# Fitting a minibinder to a helical face of a TFIIB zinc-binding target

This site posed a problem of mixed chemistry. Along one helical face, aromatic and aliphatic side chains lay among polar groups and charges of both signs, so a binder had to cover greasy surface while accommodating the polar atoms beside it.

The target was a protein designated TFIIB zinc-binding, possibly just one domain of it: MSDIRLVNVVPIVNGWNDAAKKNLEEAKTLMASGNHLDYNKGVVKESVAKLVSGFADDLMKAPAVDPESRRPVSHWVLQRSVAYCERCRKGYRITNGGANVLTFSYCPNCGAKMEDNNA

The starting design was a 71-residue minibinder: SEDRIEEAIELLREAGEHIARYSKNFEEFVGAFEELYEAIERFFPGDPKLQEEYDSILDKVYRKFYEAKAQ

Predicted structure:
């Protein structure tokens, strides 16, 4: 199963809309020049701007997600003196007098929420 | 997205009509229309629907200019 990657799309959308605006402004200049070859170049730029704006709109229509609702869940698996995160398999030695990873709410390696193994 | 490819095809048709209207001959049409196709195709590399529409429009416009010469 592939990992889920969460991204903030607003900077991407803004960049695409800025590029579309620039292409539309250039198209206006070209199409107003009176030169039929420039008119055709303007049509090309206008078409690209419409397509890029469509991609930006698609990203903004995607349902927003609460990142916490997509956080994977795991639990600690003890083997000898090592606690493993069941999800990512990273192991941490457990010591009697030091920090104990079993008390962590999240895996330090993969970020999964660590739940008690209530059998 | 599948929705974006259908929009790209409609843009190709729409822009192709504008370019054909303002081109003096088939060579001018091909020059601009090929630029348009290459710009759109970068977003849908190797898409067979897009290429089929491109070829279809080229044929239709060629026939338009050829028939106009015969008059």
């Amino acid at each position: 199963m592939s990992d889920i990657r969460l991204v903030n799309v607003v900077p991407i959308v803004n960049g695409w809309n800025d590029a579309a605006k620039k292409n539309l402004e250039e198209a206006k200049t070209l199409m107003a020049s009176g030169n039929h070859l420039d008119y055709n170049k303007g049509v090309v730029k206008e078409s690209v701007a419409k397509l890029v704006s469509g991609f930006a709109d698609d990203l903004m229509k995607a349902p927003a997600v609460d990142p916490e609702s997509r956080r994977p869940v795991s639990h600690w698996v003890l083997q000898r003196s090592v606690a493993y995160c069941e999800r990512c398999r990273k192991g941490y030695r457990i010591t009697n007098g030091g920090a104990n990873v079993l008390t962590f709410s999240y895996c330090p390696n993969c970020g999964a929420k660590m739940e008690d193994n209530n059998a | 997205s599948e929705d974006r490819i259908e929009e790209a095809i409609e843009l190709l048709r729409e822009a192709g009509e504008h370019i054909a209207r303002y081109s003096k001959n088939f060579e001018e049409f091909v020059g601009a229309f090929e630029e348009l196709y290459e710009a759109i195709e970068r977003f849908f590399p190797g898409d067979p629907k897009l290429q089929e529409e491109y070829d279809s429009i080229l044929d239709k416009v060629y026939r338009k200019f050829y028939e106009a010469k015969a008059q």

All structures and binding outcomes here were computer predictions, and none was measured. Each trial made one replacement in the incumbent, meaning the best design up to that point, and was compared with it.

At the outset, binder helices 1 and 2 lay against the target. The loop between them met the target's H36 and N40, while the start of helix 1 and the end of helix 2 gathered around the target's L51 and F55.

## The middle of the face and its two ends

Trial 1, H18R in binder helix 1, was predicted to strengthen binding. The histidine had hydrogen-bonded to the target's Y39 and rested on V43. Arginine gave up that bond, kept V43 and formed a salt bridge with the target's E46, although it also came near the like-charged K50. Elsewhere, binder L11 gained contact with the target's S47, and binder R4 lost a hydrogen bond to the backbone of G54. The new ion pair probably outweighed these costs. R18 was carried forward.

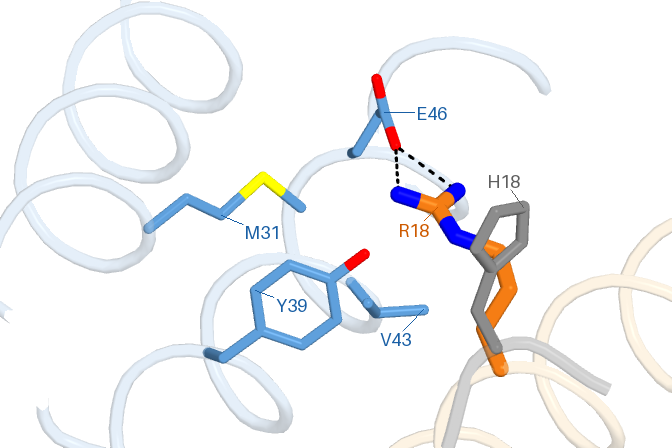
Binder H18R beside the target's M31, Y39, V43 and E46, with the old side chain gray, the new one orange and target residues blue. The close-ups each come from a single predicted structure, whose polar contacts are dashed; only those that persist from model to model count as bonds in the text.

Trial 2 made F44L in the loop after helix 2, and the model predicted a more stable complex. Phenylalanine had touched both L51 and F55 of the target, whereas leucine touched only F55. However, binder F43 now reached the target's W16, and binder L36 reached S47. The smaller side chain may have let its neighbors settle more closely. This design became the incumbent.

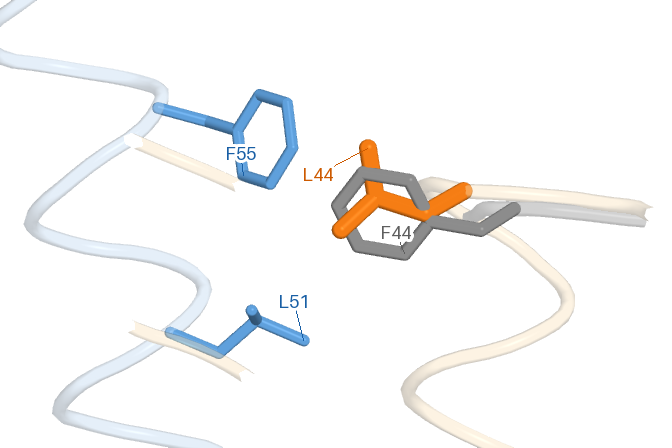
Binder F44L with the target's L51 and F55.

In trial 3, K24E in the loop between the helices left predicted binding essentially unchanged. Both side chains leaned on the target's H36. Since reversing the charge mattered so little, the contact probably had no important electrostatic component. The incumbent kept K24.

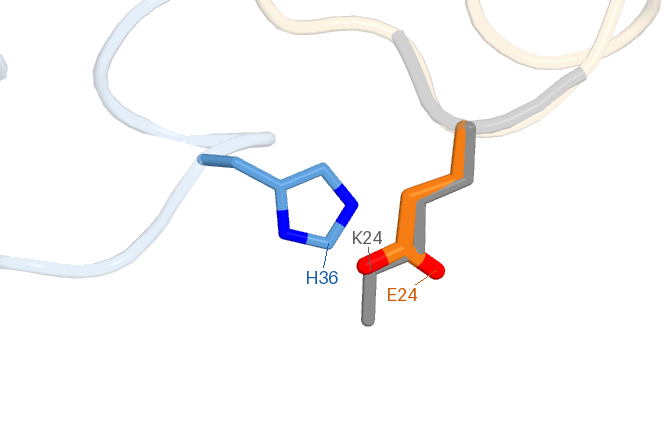
Binder K24E next to the target's H36.

Trial 4, E28T in helix 2, was predicted to weaken binding. Glutamate had hydrogen-bonded to the target's H36 and lain against L37, but threonine only grazed L37 and N40. Its short, branched side chain apparently lacked the reach to do either job, and E28 stayed.

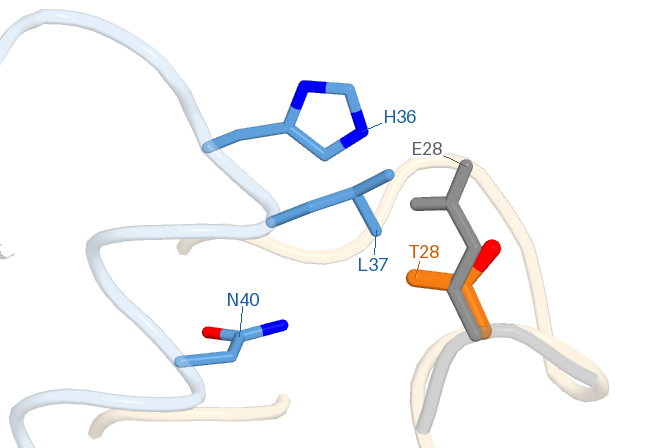
Binder E28T with the target's H36, L37 and N40.

With R18K in trial 5, predicted binding held steady. Lysine reproduced the arginine's contacts with the target: packing on V43, a salt bridge with E46 and proximity to K50. That suggested that a positive charge on a long, flexible chain mattered more than the guanidinium group itself. The incumbent retained R18.

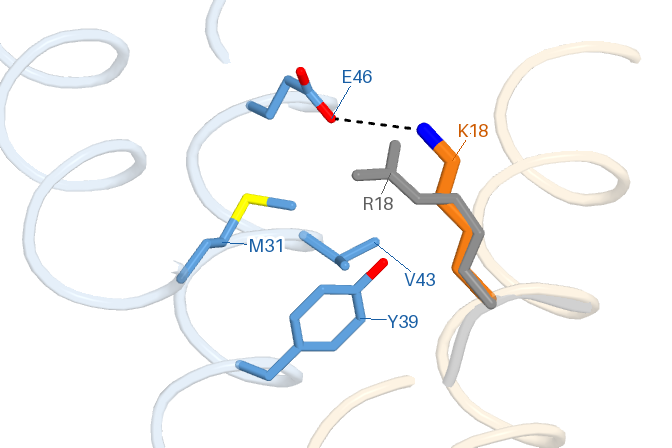
Binder R18K among the target's M31, Y39, V43 and E46.

Trial 6 placed R4P near the start of helix 1 and made no appreciable difference to the predicted stability of the complex. Arginine had covered the target's G54, F55 and D58 and formed a salt bridge with D58. Proline merely brushed F55, and binder F43 also lost contact with the target's L51. The contacts did not explain why so much could go at no cost, though ion pairs at an exposed rim often contribute little. R4 remained.

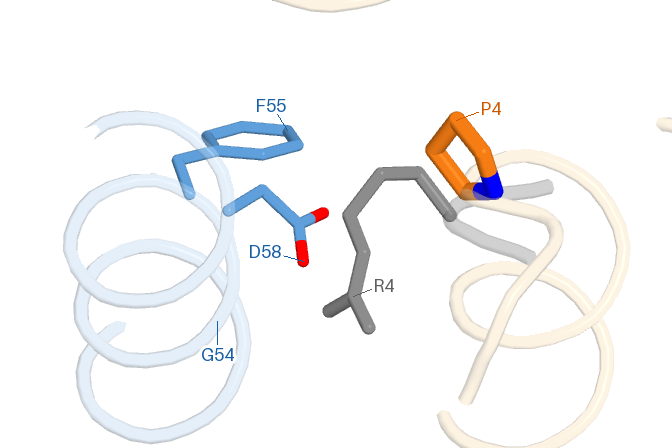
Binder R4P with the target's G54, F55 and D58.

## Around the target's Y39 and N40

Trial 7 introduced A32K in helix 2, which was predicted to destabilize the complex. Alanine had sat against the target's N40. Lysine kept that contact and added V44, while the backbones of binder I19 and Y22 gained hydrogen bonds to N40. These gains did not account for the outcome. One possibility was that the new charge was poorly accommodated in a partly enclosed spot near the target's K41. The replacement was dropped.

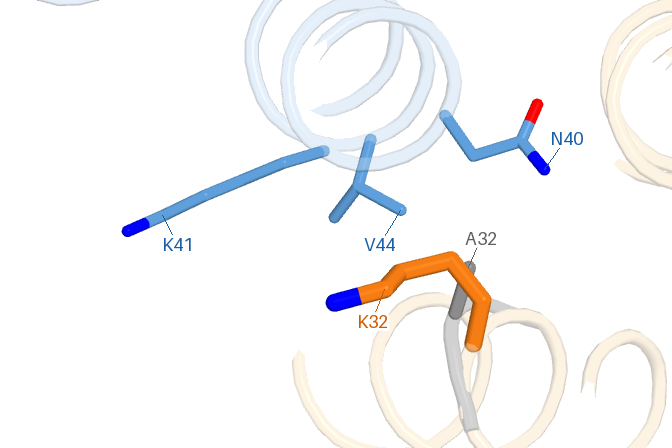
Binder A32K near the target's N40, K41 and V44.

Weaker binding was predicted for I19M, the helix 1 replacement in trial 8. Methionine touched the same target residues as isoleucine, N40 and V43. Binder R18 gained a hydrogen bond to the target's Y39, but binder F43 lost its contact with W16. That loss may have contributed, as may the exchange of a compact, branched side chain for a flexible one. I19 was kept.

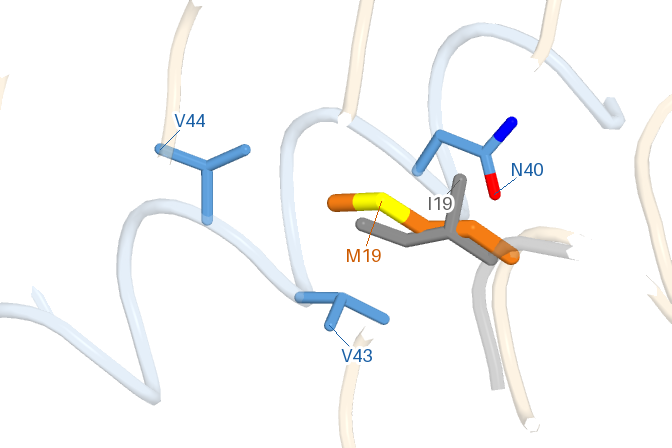
Binder I19M with the target's N40, V43 and V44.

Trial 9, Y22F at the end of helix 1, neither strengthened nor weakened predicted binding to any clear degree. Either ring packed against the target's Y39, so the hydroxyl appeared dispensable. The incumbent stayed as it was.

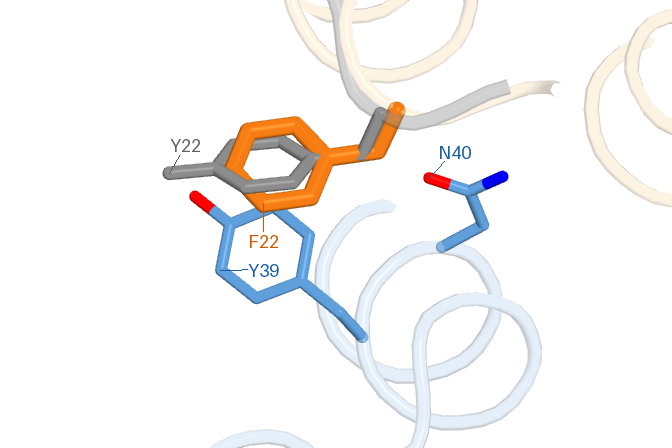
Binder Y22F beside the target's Y39 and N40.

## The aromatic patch and the helix 1 side

In trial 10, F43W at the end of helix 2 was predicted to stabilize the complex. Phenylalanine had contacted the target's W16, L51, V52 and F55, and tryptophan contacted the same set. With no new partner, the likely explanation was that the larger indole covered this hydrophobic patch more completely. W43 joined R18 and L44 in the incumbent.

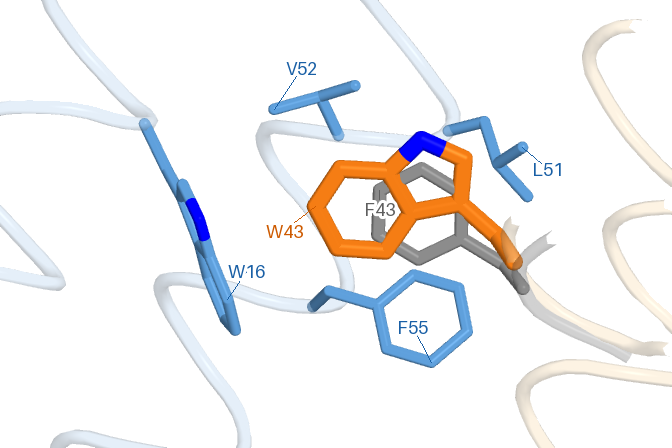
Binder F43W with the target's W16, L51, V52 and F55.

Trial 11 tested R4K, and predicted binding stayed about level. Lysine preserved the salt bridge with the target's D58 and the packing on F55 and D58, and it traded packing on G54 for a hydrogen bond to that residue's backbone. Together with the proline result, this suggested a permissive position. R4 was retained.

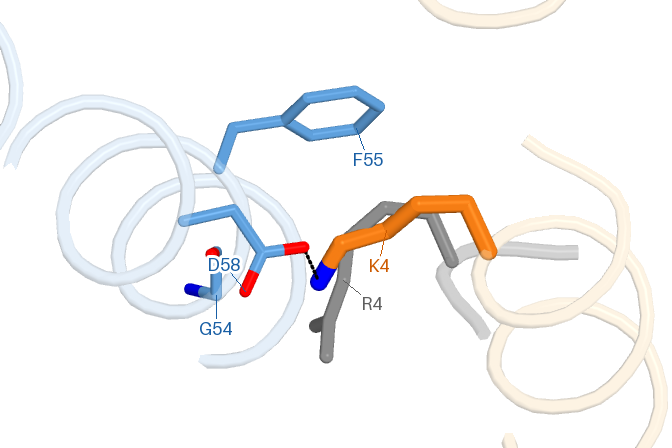
Binder R4K with the target's G54, F55 and D58.

R18F, in trial 12, was predicted to weaken binding severely. Arginine had packed on the target's V43 and paired with E46, but the model could not place the variant on the target with confidence, so no new contacts could be read. Phenylalanine offered neither the charge of arginine and lysine nor the hydrogen bonding of the original histidine. A wholly nonpolar ring plausibly suited this polar neighborhood poorly, and it was not adopted.

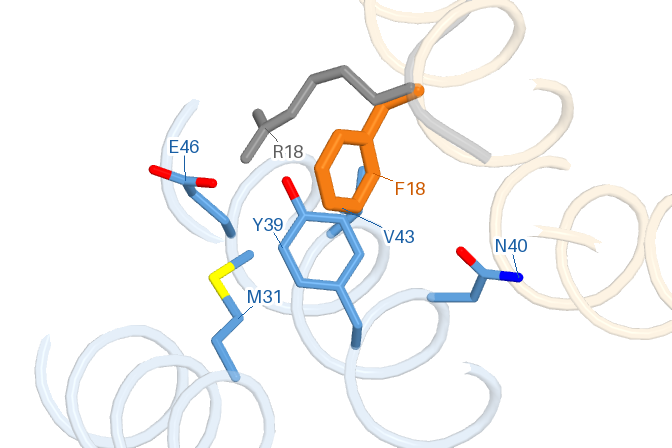
Binder R18F, laid onto the earlier design's pose, with the target's M31, Y39, N40, V43 and E46.

Trial 13 made K24L, with little effect on the predicted stability of the complex. Leucine rested on the target's H36 just as lysine had. Positive, negative and nonpolar side chains had now all performed alike there, so the contact looked nonspecific. K24 stayed.

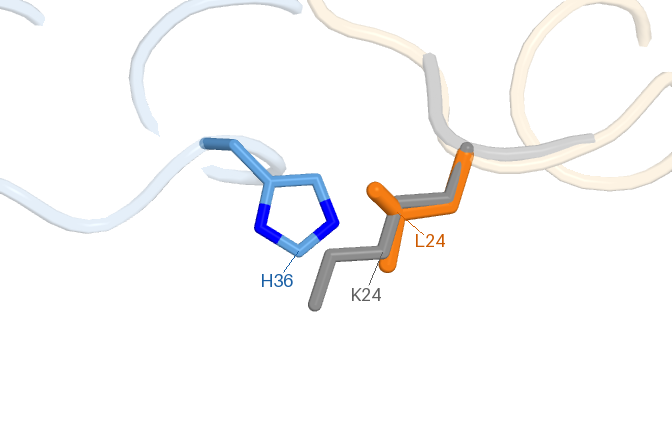
Binder K24L next to the target's H36.

Predicted binding was much the same after E14D in trial 14. This helix 1 glutamate had only skimmed the target's K50, and the shorter aspartate made no consistent contact with the target. Despite the opposite charges, there seemed to have been little interaction to lose. The incumbent kept E14.

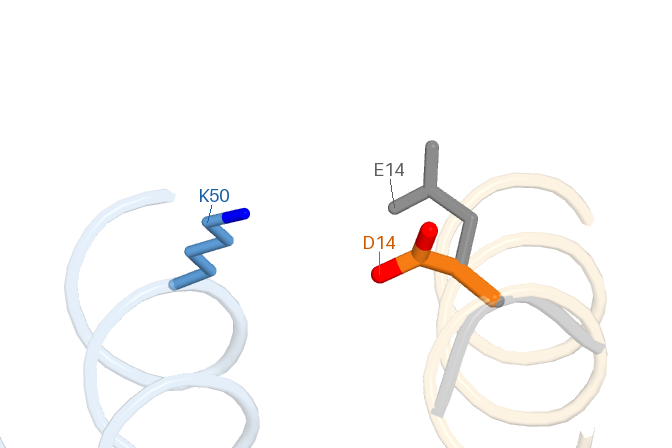
Binder E14D near the target's K50.

Trial 15, A8Q in helix 1, was predicted to destabilize the complex. Alanine had made only glancing contact with the target's L51. Glutamine packed against it, but binder L11 lost its own contact with L51. Binder R4 also stopped packing on the target's D58 while gaining a hydrogen bond to the G54 backbone. A larger, polar side chain had probably intruded on useful leucine-to-leucine packing, and A8 was retained.

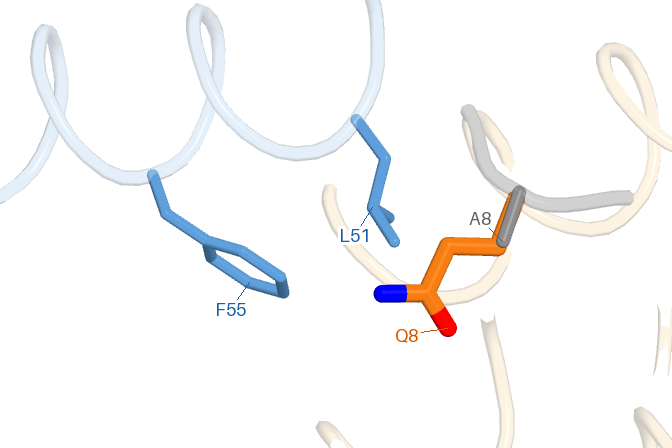
Binder A8Q with the target's L51 and F55.

## Along the target helix from Y39 to V48

Trial 16 repeated Y22F, now with W43 present, and again predicted binding hardly moved. Phenylalanine took over the tyrosine's contact with the target's Y39, supporting the inference that the ring was sufficient. Y22 remained in the incumbent.

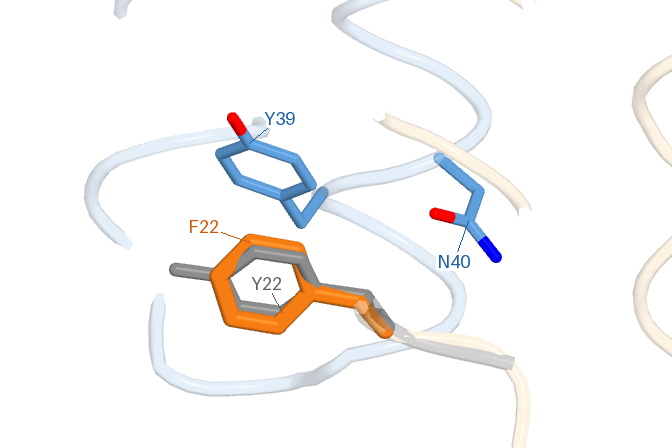
Binder Y22F with the target's Y39 and N40.

In trial 17, A32I left the complex about as stable as before in the model. Isoleucine kept the alanine's contact with the target's N40 and added K41. The backbone of binder I19 gained a hydrogen bond to N40 and binder E28 packed on H36, while binder E35 lost contact with V44. Because this larger side chain was tolerated, the earlier penalty for lysine probably reflected charge or length more than bulk alone. A32 was kept.

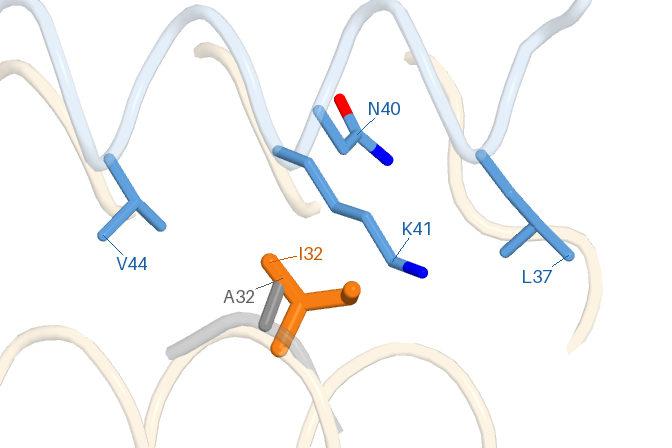
Binder A32I among the target's L37, N40, K41 and V44.

Trial 18 put L36W in helix 2 and was predicted to weaken binding. Leucine had packed on the target's V44 and S47. Tryptophan kept both, added V43 and hydrogen-bonded to S47. Binder I40 also gained contacts with the target's S47 and V48, and binder R18 gained a hydrogen bond to Y39. Against this, binder L11 lost S47 and binder E35 lost V44. The contacts alone did not settle the cause, but the indole may have crowded the center of the interface and displaced its neighbors. L36 stayed.

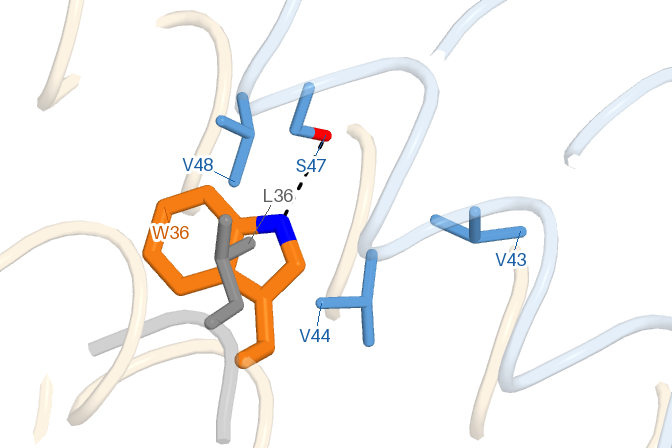
Binder L36W with the target's V43, V44, S47 and V48.

## The whole interface

The best design overall carried H18R, F44L and F43W. It was predicted to bind far more strongly than the starting design, with a confidently modelled interface.

Its sequence was: SEDRIEEAIELLREAGERIARYSKNFEEFVGAFEELYEAIERWLPGDPKLQEEYDSILDKVYRKFYEAKAQ

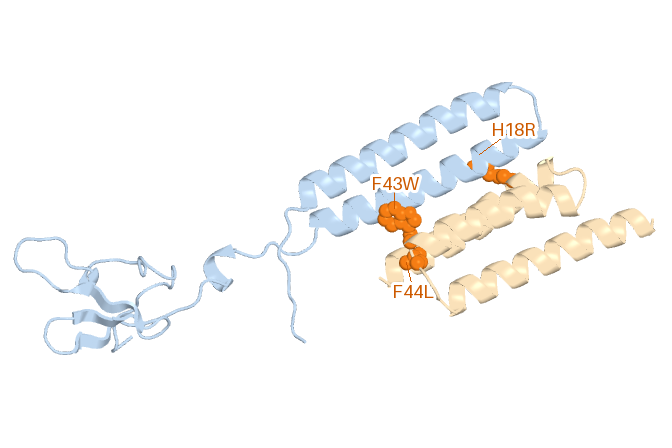
The final complex, with the target pale blue, the binder pale orange and the side chains that differ from the start as orange spheres.

At the hydrophobic end of the site, the predictions favored tryptophan at binder position 43, against the target's W16, L51, V52 and F55, with leucine beside it at 44. In the middle, they favored a long, positively charged side chain at 18 to pair with the target's E46, and arginine and lysine served equally well. At the other end, glutamate at 28 reached the target's H36 and fared better than threonine.

Between these points, the predictions favored modest nonpolar side chains on the binder: alanine at 8, isoleucine at 19, alanine or isoleucine at 32 and leucine at 36. Binder L11, S23 and I40 also contacted the target but were never varied. Positions 4, 14, 22 and 24 tolerated the replacements tried, although only aromatic rings were tested at 22.

The replacement to avoid most, according to the predictions, was phenylalanine at 18. They also disfavored glutamine at 8, methionine at 19, lysine at 32 and tryptophan at 36, even where these added contacts. Extra bulk was predicted to strengthen binding on the aromatic patch, while the center of the face favored compact side chains.